Engineer: What is the target?

Analyst: A stress responsive protein from Thalassospira, possibly just one domain of it. The binder is a 120-residue nanobody. All structures and binding effects here are inferred by computation, not observed.

Engineer: The target sequence is: MIRHIVLLQIPSYTDPAEVETMIRQLEQAALAVPGALAFCGGAKLPGSGLSQGFTHAVNIDFVDEAARDTYLAELDRDRVGGRLSEMTEGGLGGILIMNINIDNISAPQKGTVKKPQLRWE

The starting nanobody is: EVQLAESGGGLVEPGGSLRLSCAASGRSFSDLEMGWGRQAPGKQRELVATITGLGRSYYVDSVKGRFTISRDNAKNTVYLQMNSLKPEDTAVYYCNAMSLGRGGGLAQSWGQGTQVTVSS

Where do they meet, numbering each chain sequentially?

Analyst: The target's site includes helical residues such as Asp69, Leu72, Asp76, Glu86 and Leu92, loop residues Arg79, Thr88 and Gly90, and strand residues Ile97 and Asn99. All three binder CDR loops reach it. Each step is compared with the template, the leading design at that point.

Engineer: Suppose Asp31Glu+Leu54Pro is dropped from the panel. Would that mean missing a better binder?

Analyst: No, predicted binding declines sharply. In the template, CDR1's Asp31 forms a salt bridge with the target's Arg79, while CDR2's Leu54 rests against the target's Glu86 and hydrogen-bonds to it through the backbone. The variant cannot be placed reliably. Proline lacks a backbone NH and glutamate lengthens the reach of the charge, so either could be responsible. Neither is kept.

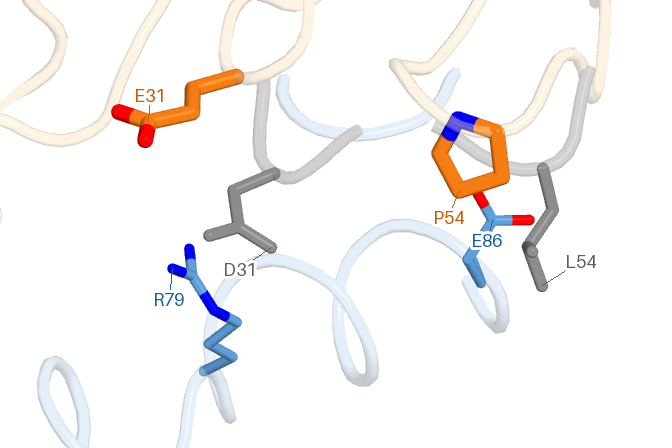
Asp31Glu+Leu54Pro by the target's Arg79 and Glu86, with old side chains gray, new ones orange and target residues blue. Throughout, dashed lines are the polar contacts of just the one model drawn; only those that persist from model to model count as bonds in the text.

Engineer: Does Ser28Asp improve binding?

Analyst: No, it is predicted to be roughly neutral. Serine and aspartate at this CDR1 position both only graze the target's Arg79. The added negative charge finds no salt bridge, and the template stays.

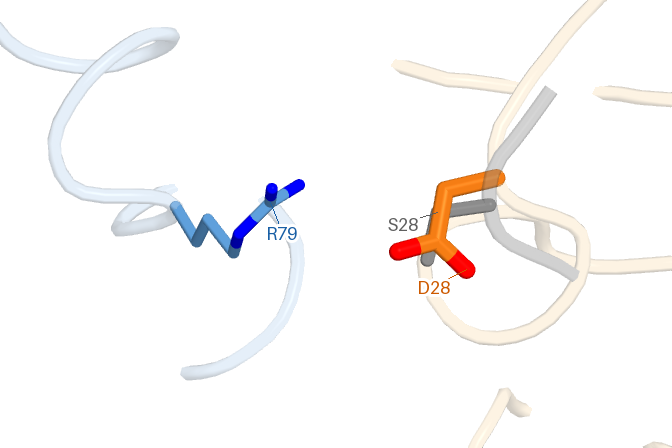
Ser28Asp near the target's Arg79.

Engineer: Does the Arg27Pro variant represent an improvement?

Analyst: No, modelled binding is neither better nor worse. CDR1's Arg27 has only a marginal contact with the target's Asp76, and proline has no consistent partner. There is apparently little to lose here in this template, which keeps its arginine.

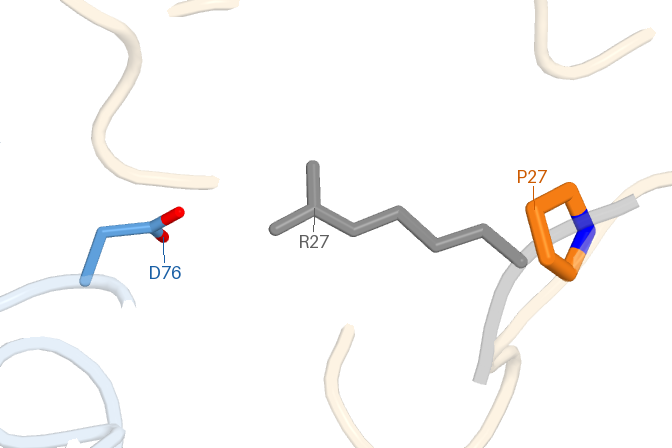
Arg27Pro near the target's Asp76.

Engineer: Hypothetically, would Arg56Leu make this binder worse or better?

Analyst: Worse, by prediction. CDR2's Arg56 hydrogen-bonds to the backbone of the target's Glu86 and Thr88. Leucine's side chain has no donors for those carbonyls, which may be why the variant has no dependable binding position. Arginine stays.

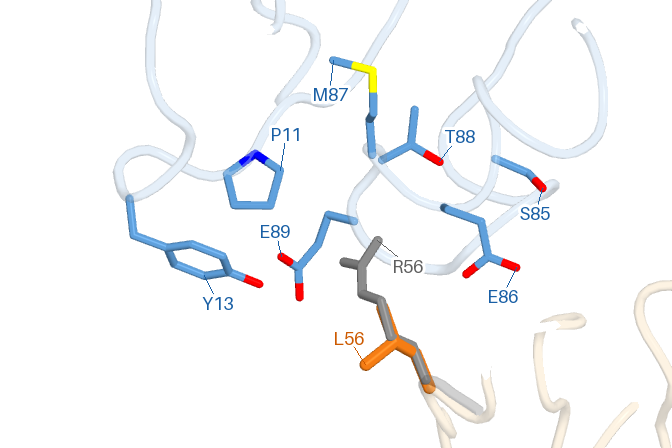
Arg56Leu with target residues including Ser85, Glu86 and Thr88.

Engineer: Would skipping Gly53Ser mean missing a better binder?

Analyst: No, binding is expected to decline. CDR2's Gly53 makes a backbone hydrogen bond to the target's Glu86, and with serine the placement of the binder becomes uncertain. The loop may need glycine's small size or backbone freedom to fit around that glutamate, so glycine remains.

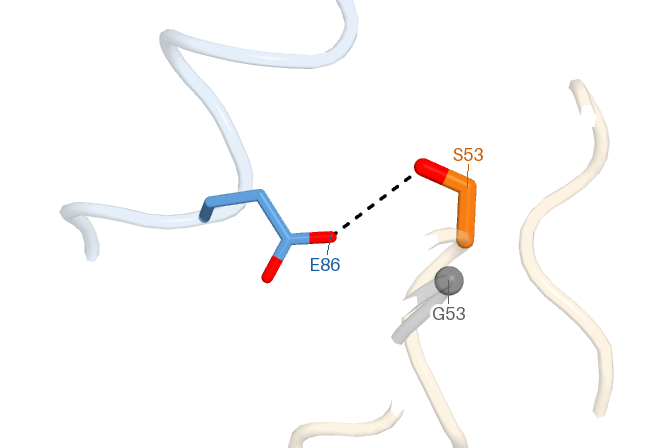
Gly53Ser beside the target's Glu86.

Engineer: Does Gly104Leu improve binding?

Analyst: No, it makes predicted binding worse. CDR3's Gly104 only brushes the target's Leu72 and Ile97, whereas leucine sits firmly against both. The binder's Leu100 also gains contact with the target's Gly81, but the binder's Gly103 loses its backbone hydrogen bond to the target's Asn99. The bulk may displace the loop at a cost that the extra hydrophobic contact cannot repay. The template is unchanged.

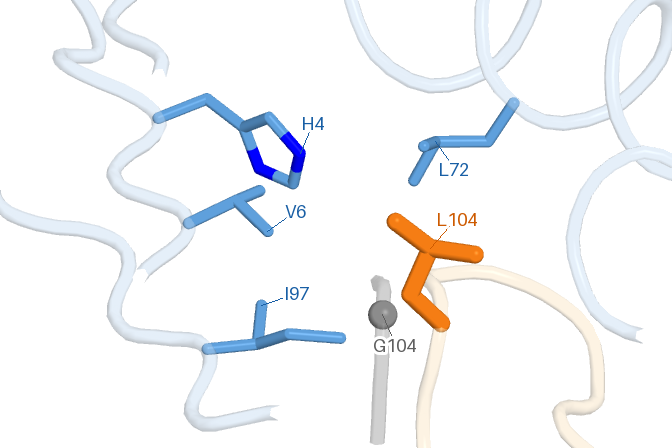
Gly104Leu with the target's His4, Val6, Leu72 and Ile97.

Engineer: Is the Arg56Tyr variant an improvement?

Analyst: No, a predicted regression. The binder's arginine bonds to the target's backbone at Glu86 and Thr88, but tyrosine hardly reaches Glu86. Its hydroxyl can donate a hydrogen bond, yet on a rigid ring it seems a poor substitute for a flexible, charged side chain with several donors. It is not kept.

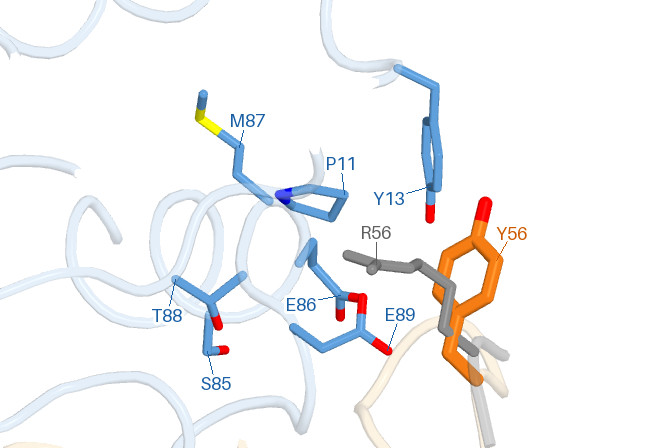
Arg56Tyr with target residues including Ser85, Glu86 and Thr88.

Engineer: Would Thr52Ser+Arg56Phe make the binder worse or better?

Analyst: Much worse in the predictions, with no trustworthy arrangement for the complex. CDR2's Thr52 both lies against and hydrogen-bonds to the target's Glu86. Serine keeps the hydroxyl but loses a methyl group, while phenylalanine removes Arg56's donors. The result fits the earlier losses at binder position 56, but the two effects cannot be separated. Neither replacement goes forward.

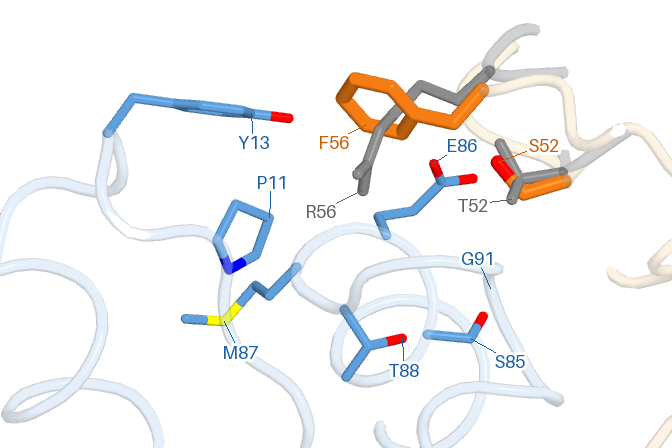
Thr52Ser+Arg56Phe laid onto the template's pose, with target residues including Glu86, Thr88 and Gly91.

Engineer: If Gly104Ala is left off the panel, is a better binder missed?

Analyst: No, it is expected to bind about equally well. Like glycine, alanine only skims the target's Leu72 and Ile97. The bond from the binder's Gly103 to the target's Asn99 disappears here too, so that loss alone cannot explain leucine's result. Size seems the likelier reason. Glycine stays.

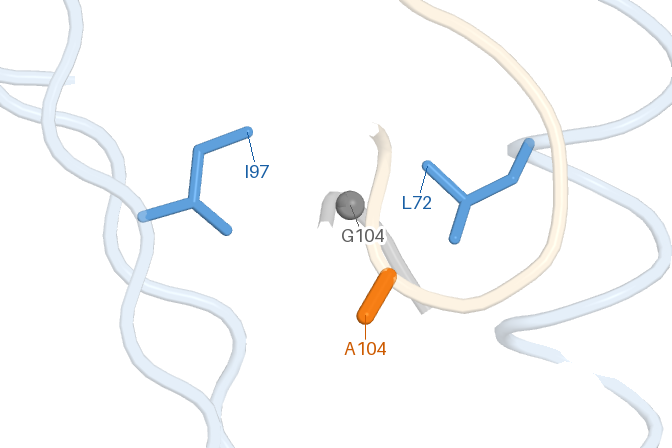
Gly104Ala near the target's Leu72 and Ile97.

Engineer: Does Tyr58Asn+Ser99Arg improve binding?

Analyst: Yes, according to the prediction. In CDR2, Tyr58 hydrogen-bonds to the backbone of the target's Thr88 and lies along Glu89 and Gly90, while asparagine keeps only the Gly90 contact. In CDR3, Ser99 scarcely meets the target's Leu92, whereas arginine forms a salt bridge with the target's Asp76. The binder's Arg56 also gains a salt bridge to the target's Glu86. The new charge pairs plausibly outweigh the lost tyrosine contacts, though neither replacement can take the credit alone. Both enter the template.

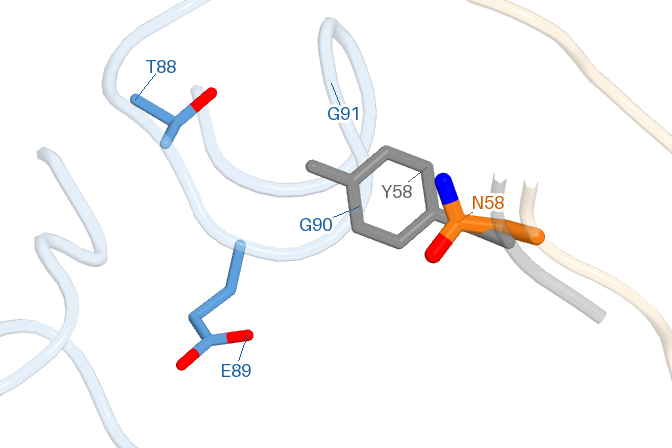
Tyr58Asn with the target's Thr88, Glu89, Gly90 and Gly91.

Engineer: Does the Arg99His variant represent an improvement?

Analyst: No, modelled binding regresses. The binder's salt bridge to the target's Asp76 goes, leaving a faint contact with the target's Leu92. Histidine is shorter and mostly uncharged at neutral pH, which suggests that arginine's reach and charge both help. Arginine is retained.

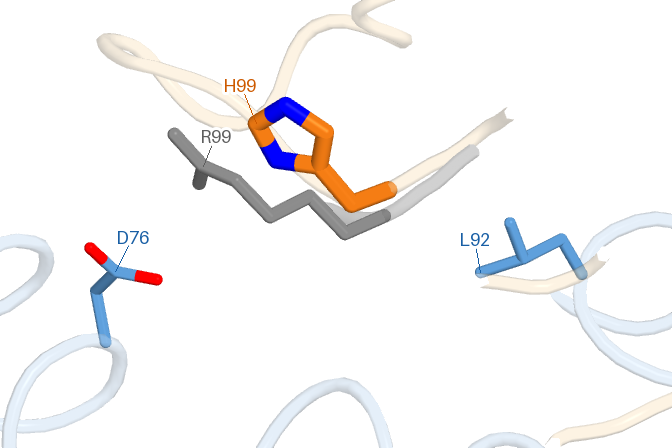
Arg99His with the target's Asp76 and Leu92.

Engineer: Hypothetically, would Leu100Ile make things worse or better?

Analyst: Better, as computed. CDR3's Leu100 rests on the target's Leu92, and isoleucine keeps that contact while adding the target's Ile97. The two side chains are equal in size, but branching closer to the backbone may suit this hydrophobic patch. Ile100 joins the template.

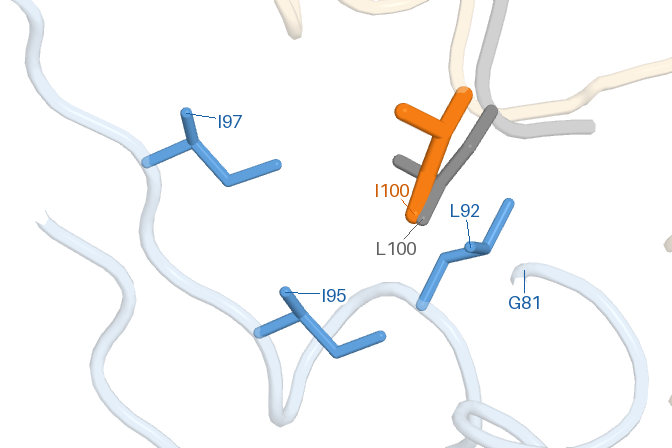
Leu100Ile with the target's Gly81, Leu92, Ile95 and Ile97.

Engineer: What about Arg56Leu on this template? Would dropping it mean missing a better binder?

Analyst: No, predicted binding falls. The binder's Arg56 now hydrogen-bonds to the target's backbone at Ser85, Glu86 and Thr88, and also lies against Glu86 in a salt bridge. Leucine leaves just a glancing contact with Glu86. The changes elsewhere do not appear to make this polar network dispensable, and arginine stays.

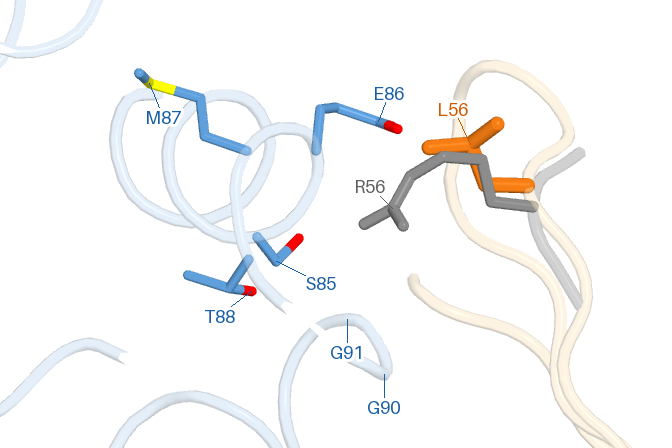
Arg56Leu with target residues including Ser85, Glu86, Thr88 and Gly90.

Engineer: Does Asn58Gln improve binding?

Analyst: No, the prediction is roughly neutral. Both amides sit against the target's Gly90, so the longer one gains no new partner. The binder's Thr52 loses its close fit against the target's Glu86, without an evident net cost. The template keeps asparagine.

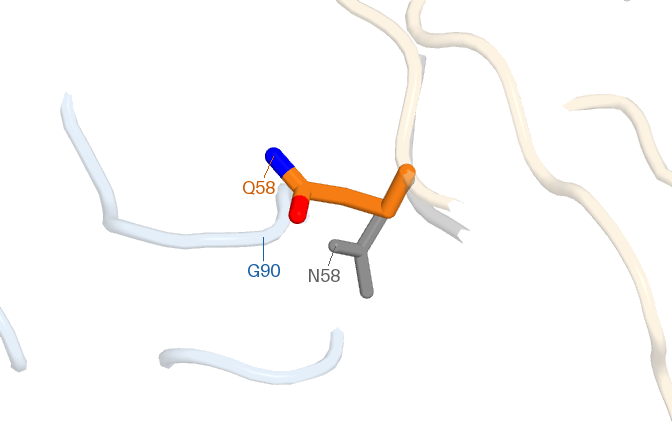
Asn58Gln beside the target's Gly90.

Engineer: Is the Arg102Gly variant an improvement?

Analyst: Yes, a predicted improvement. CDR3's Arg102 has a salt bridge with the target's Asp69 in the starting design, but hardly contacts it in this template. Glycine just brushes the target's Leu72. Around it, the binder's Ile100 trades the target's Ile97 for Gly81, and the backbone hydrogen bond to the target's Asn99 passes from the binder's Gly103 to Gly104. Shedding an underused side chain may let the loop settle, though these exchanges do not clearly explain the gain. Gly102 enters the template.

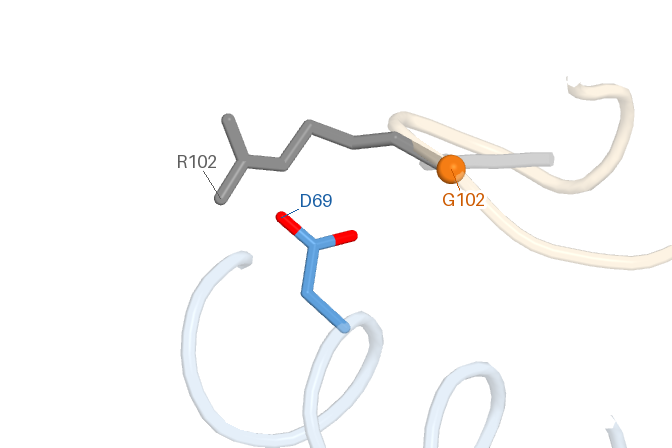
Arg102Gly near the target's Asp69.

Engineer: Would Gly104Ser now make the binder worse or better?

Analyst: Worse, in the model. Gly104's backbone bond to the target's Asn99 gives way to light contacts with the target's Ile97 and Asn99. The binder's Gly103 gains a backbone hydrogen bond to the target's Arg68, but the binder's Asn58 loses contact with the target's Gly90. Alanine's neutral result comes from an earlier template, so this rearranged loop may be less tolerant, or the hydroxyl may fit poorly. Glycine remains.

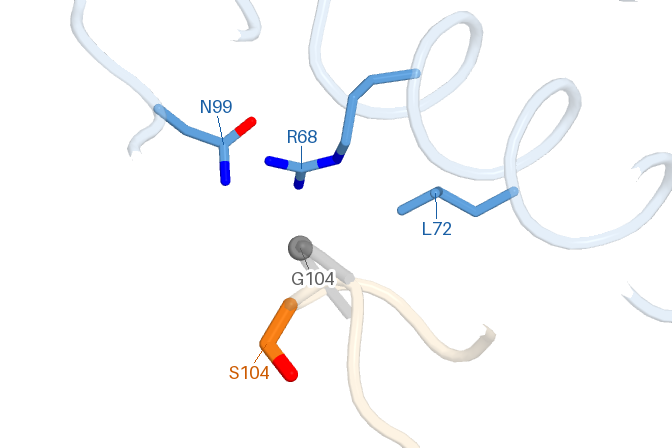
Gly104Ser with the target's Arg68, Leu72 and Asn99.

Engineer: Which design comes out on top?

Analyst: The one carrying Tyr58Asn+Ser99Arg+Leu100Ile+Arg102Gly. It is predicted to bind far better than the starting nanobody, with a confidently modelled interface.

Its sequence is: EVQLAESGGGLVEPGGSLRLSCAASGRSFSDLEMGWGRQAPGKQRELVATITGLGRSNYVDSVKGRFTISRDNAKNTVYLQMNSLKPEDTAVYYCNAMRIGGGGGLAQSWGQGTQVTVSS

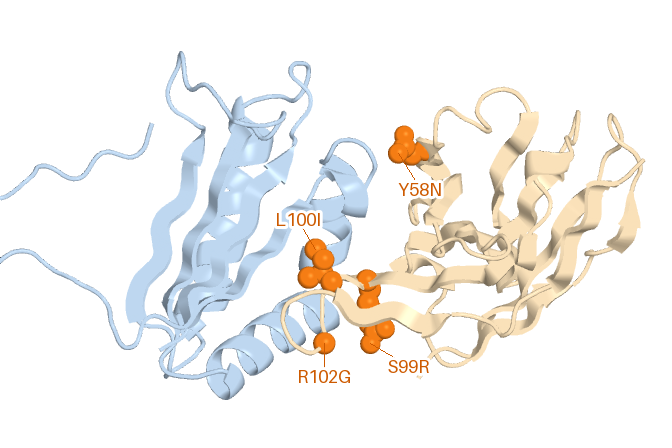
The whole final complex, with the target pale blue, the binder pale orange and side chains that differ from the start as orange spheres.

Engineer: So what does this target want from a binder?

Analyst: The predictions favor a polar grip on the target's Glu86 and the neighboring backbone, supplied by the binder's Thr52, the backbone of Gly53 and Leu54, and Arg56. Position 56 needs arginine over leucine or tyrosine, and position 53 prefers glycine to serine. At binder position 58, either asparagine or glutamine serves against the target's Gly90.

They also favor complementary charges, with the binder's Arg99 against the target's Asp76 and the binder's Asp31 against the target's Arg79. The binder's Arg27 also pairs with Asp76 in the final model, although it is replaceable in the starting design. The target's Leu92 takes hydrophobic contact from the binder's Met98 and Ile100, plus a backbone hydrogen bond from the binder's Glu33.

Further along CDR3, the predictions favor glycine at 102 and 104, with the backbone reaching the target's Asn99. They argue against leucine or serine at binder position 104, histidine at 99, and replacements that disturb CDR2's hydrogen bonds around the target's Glu86.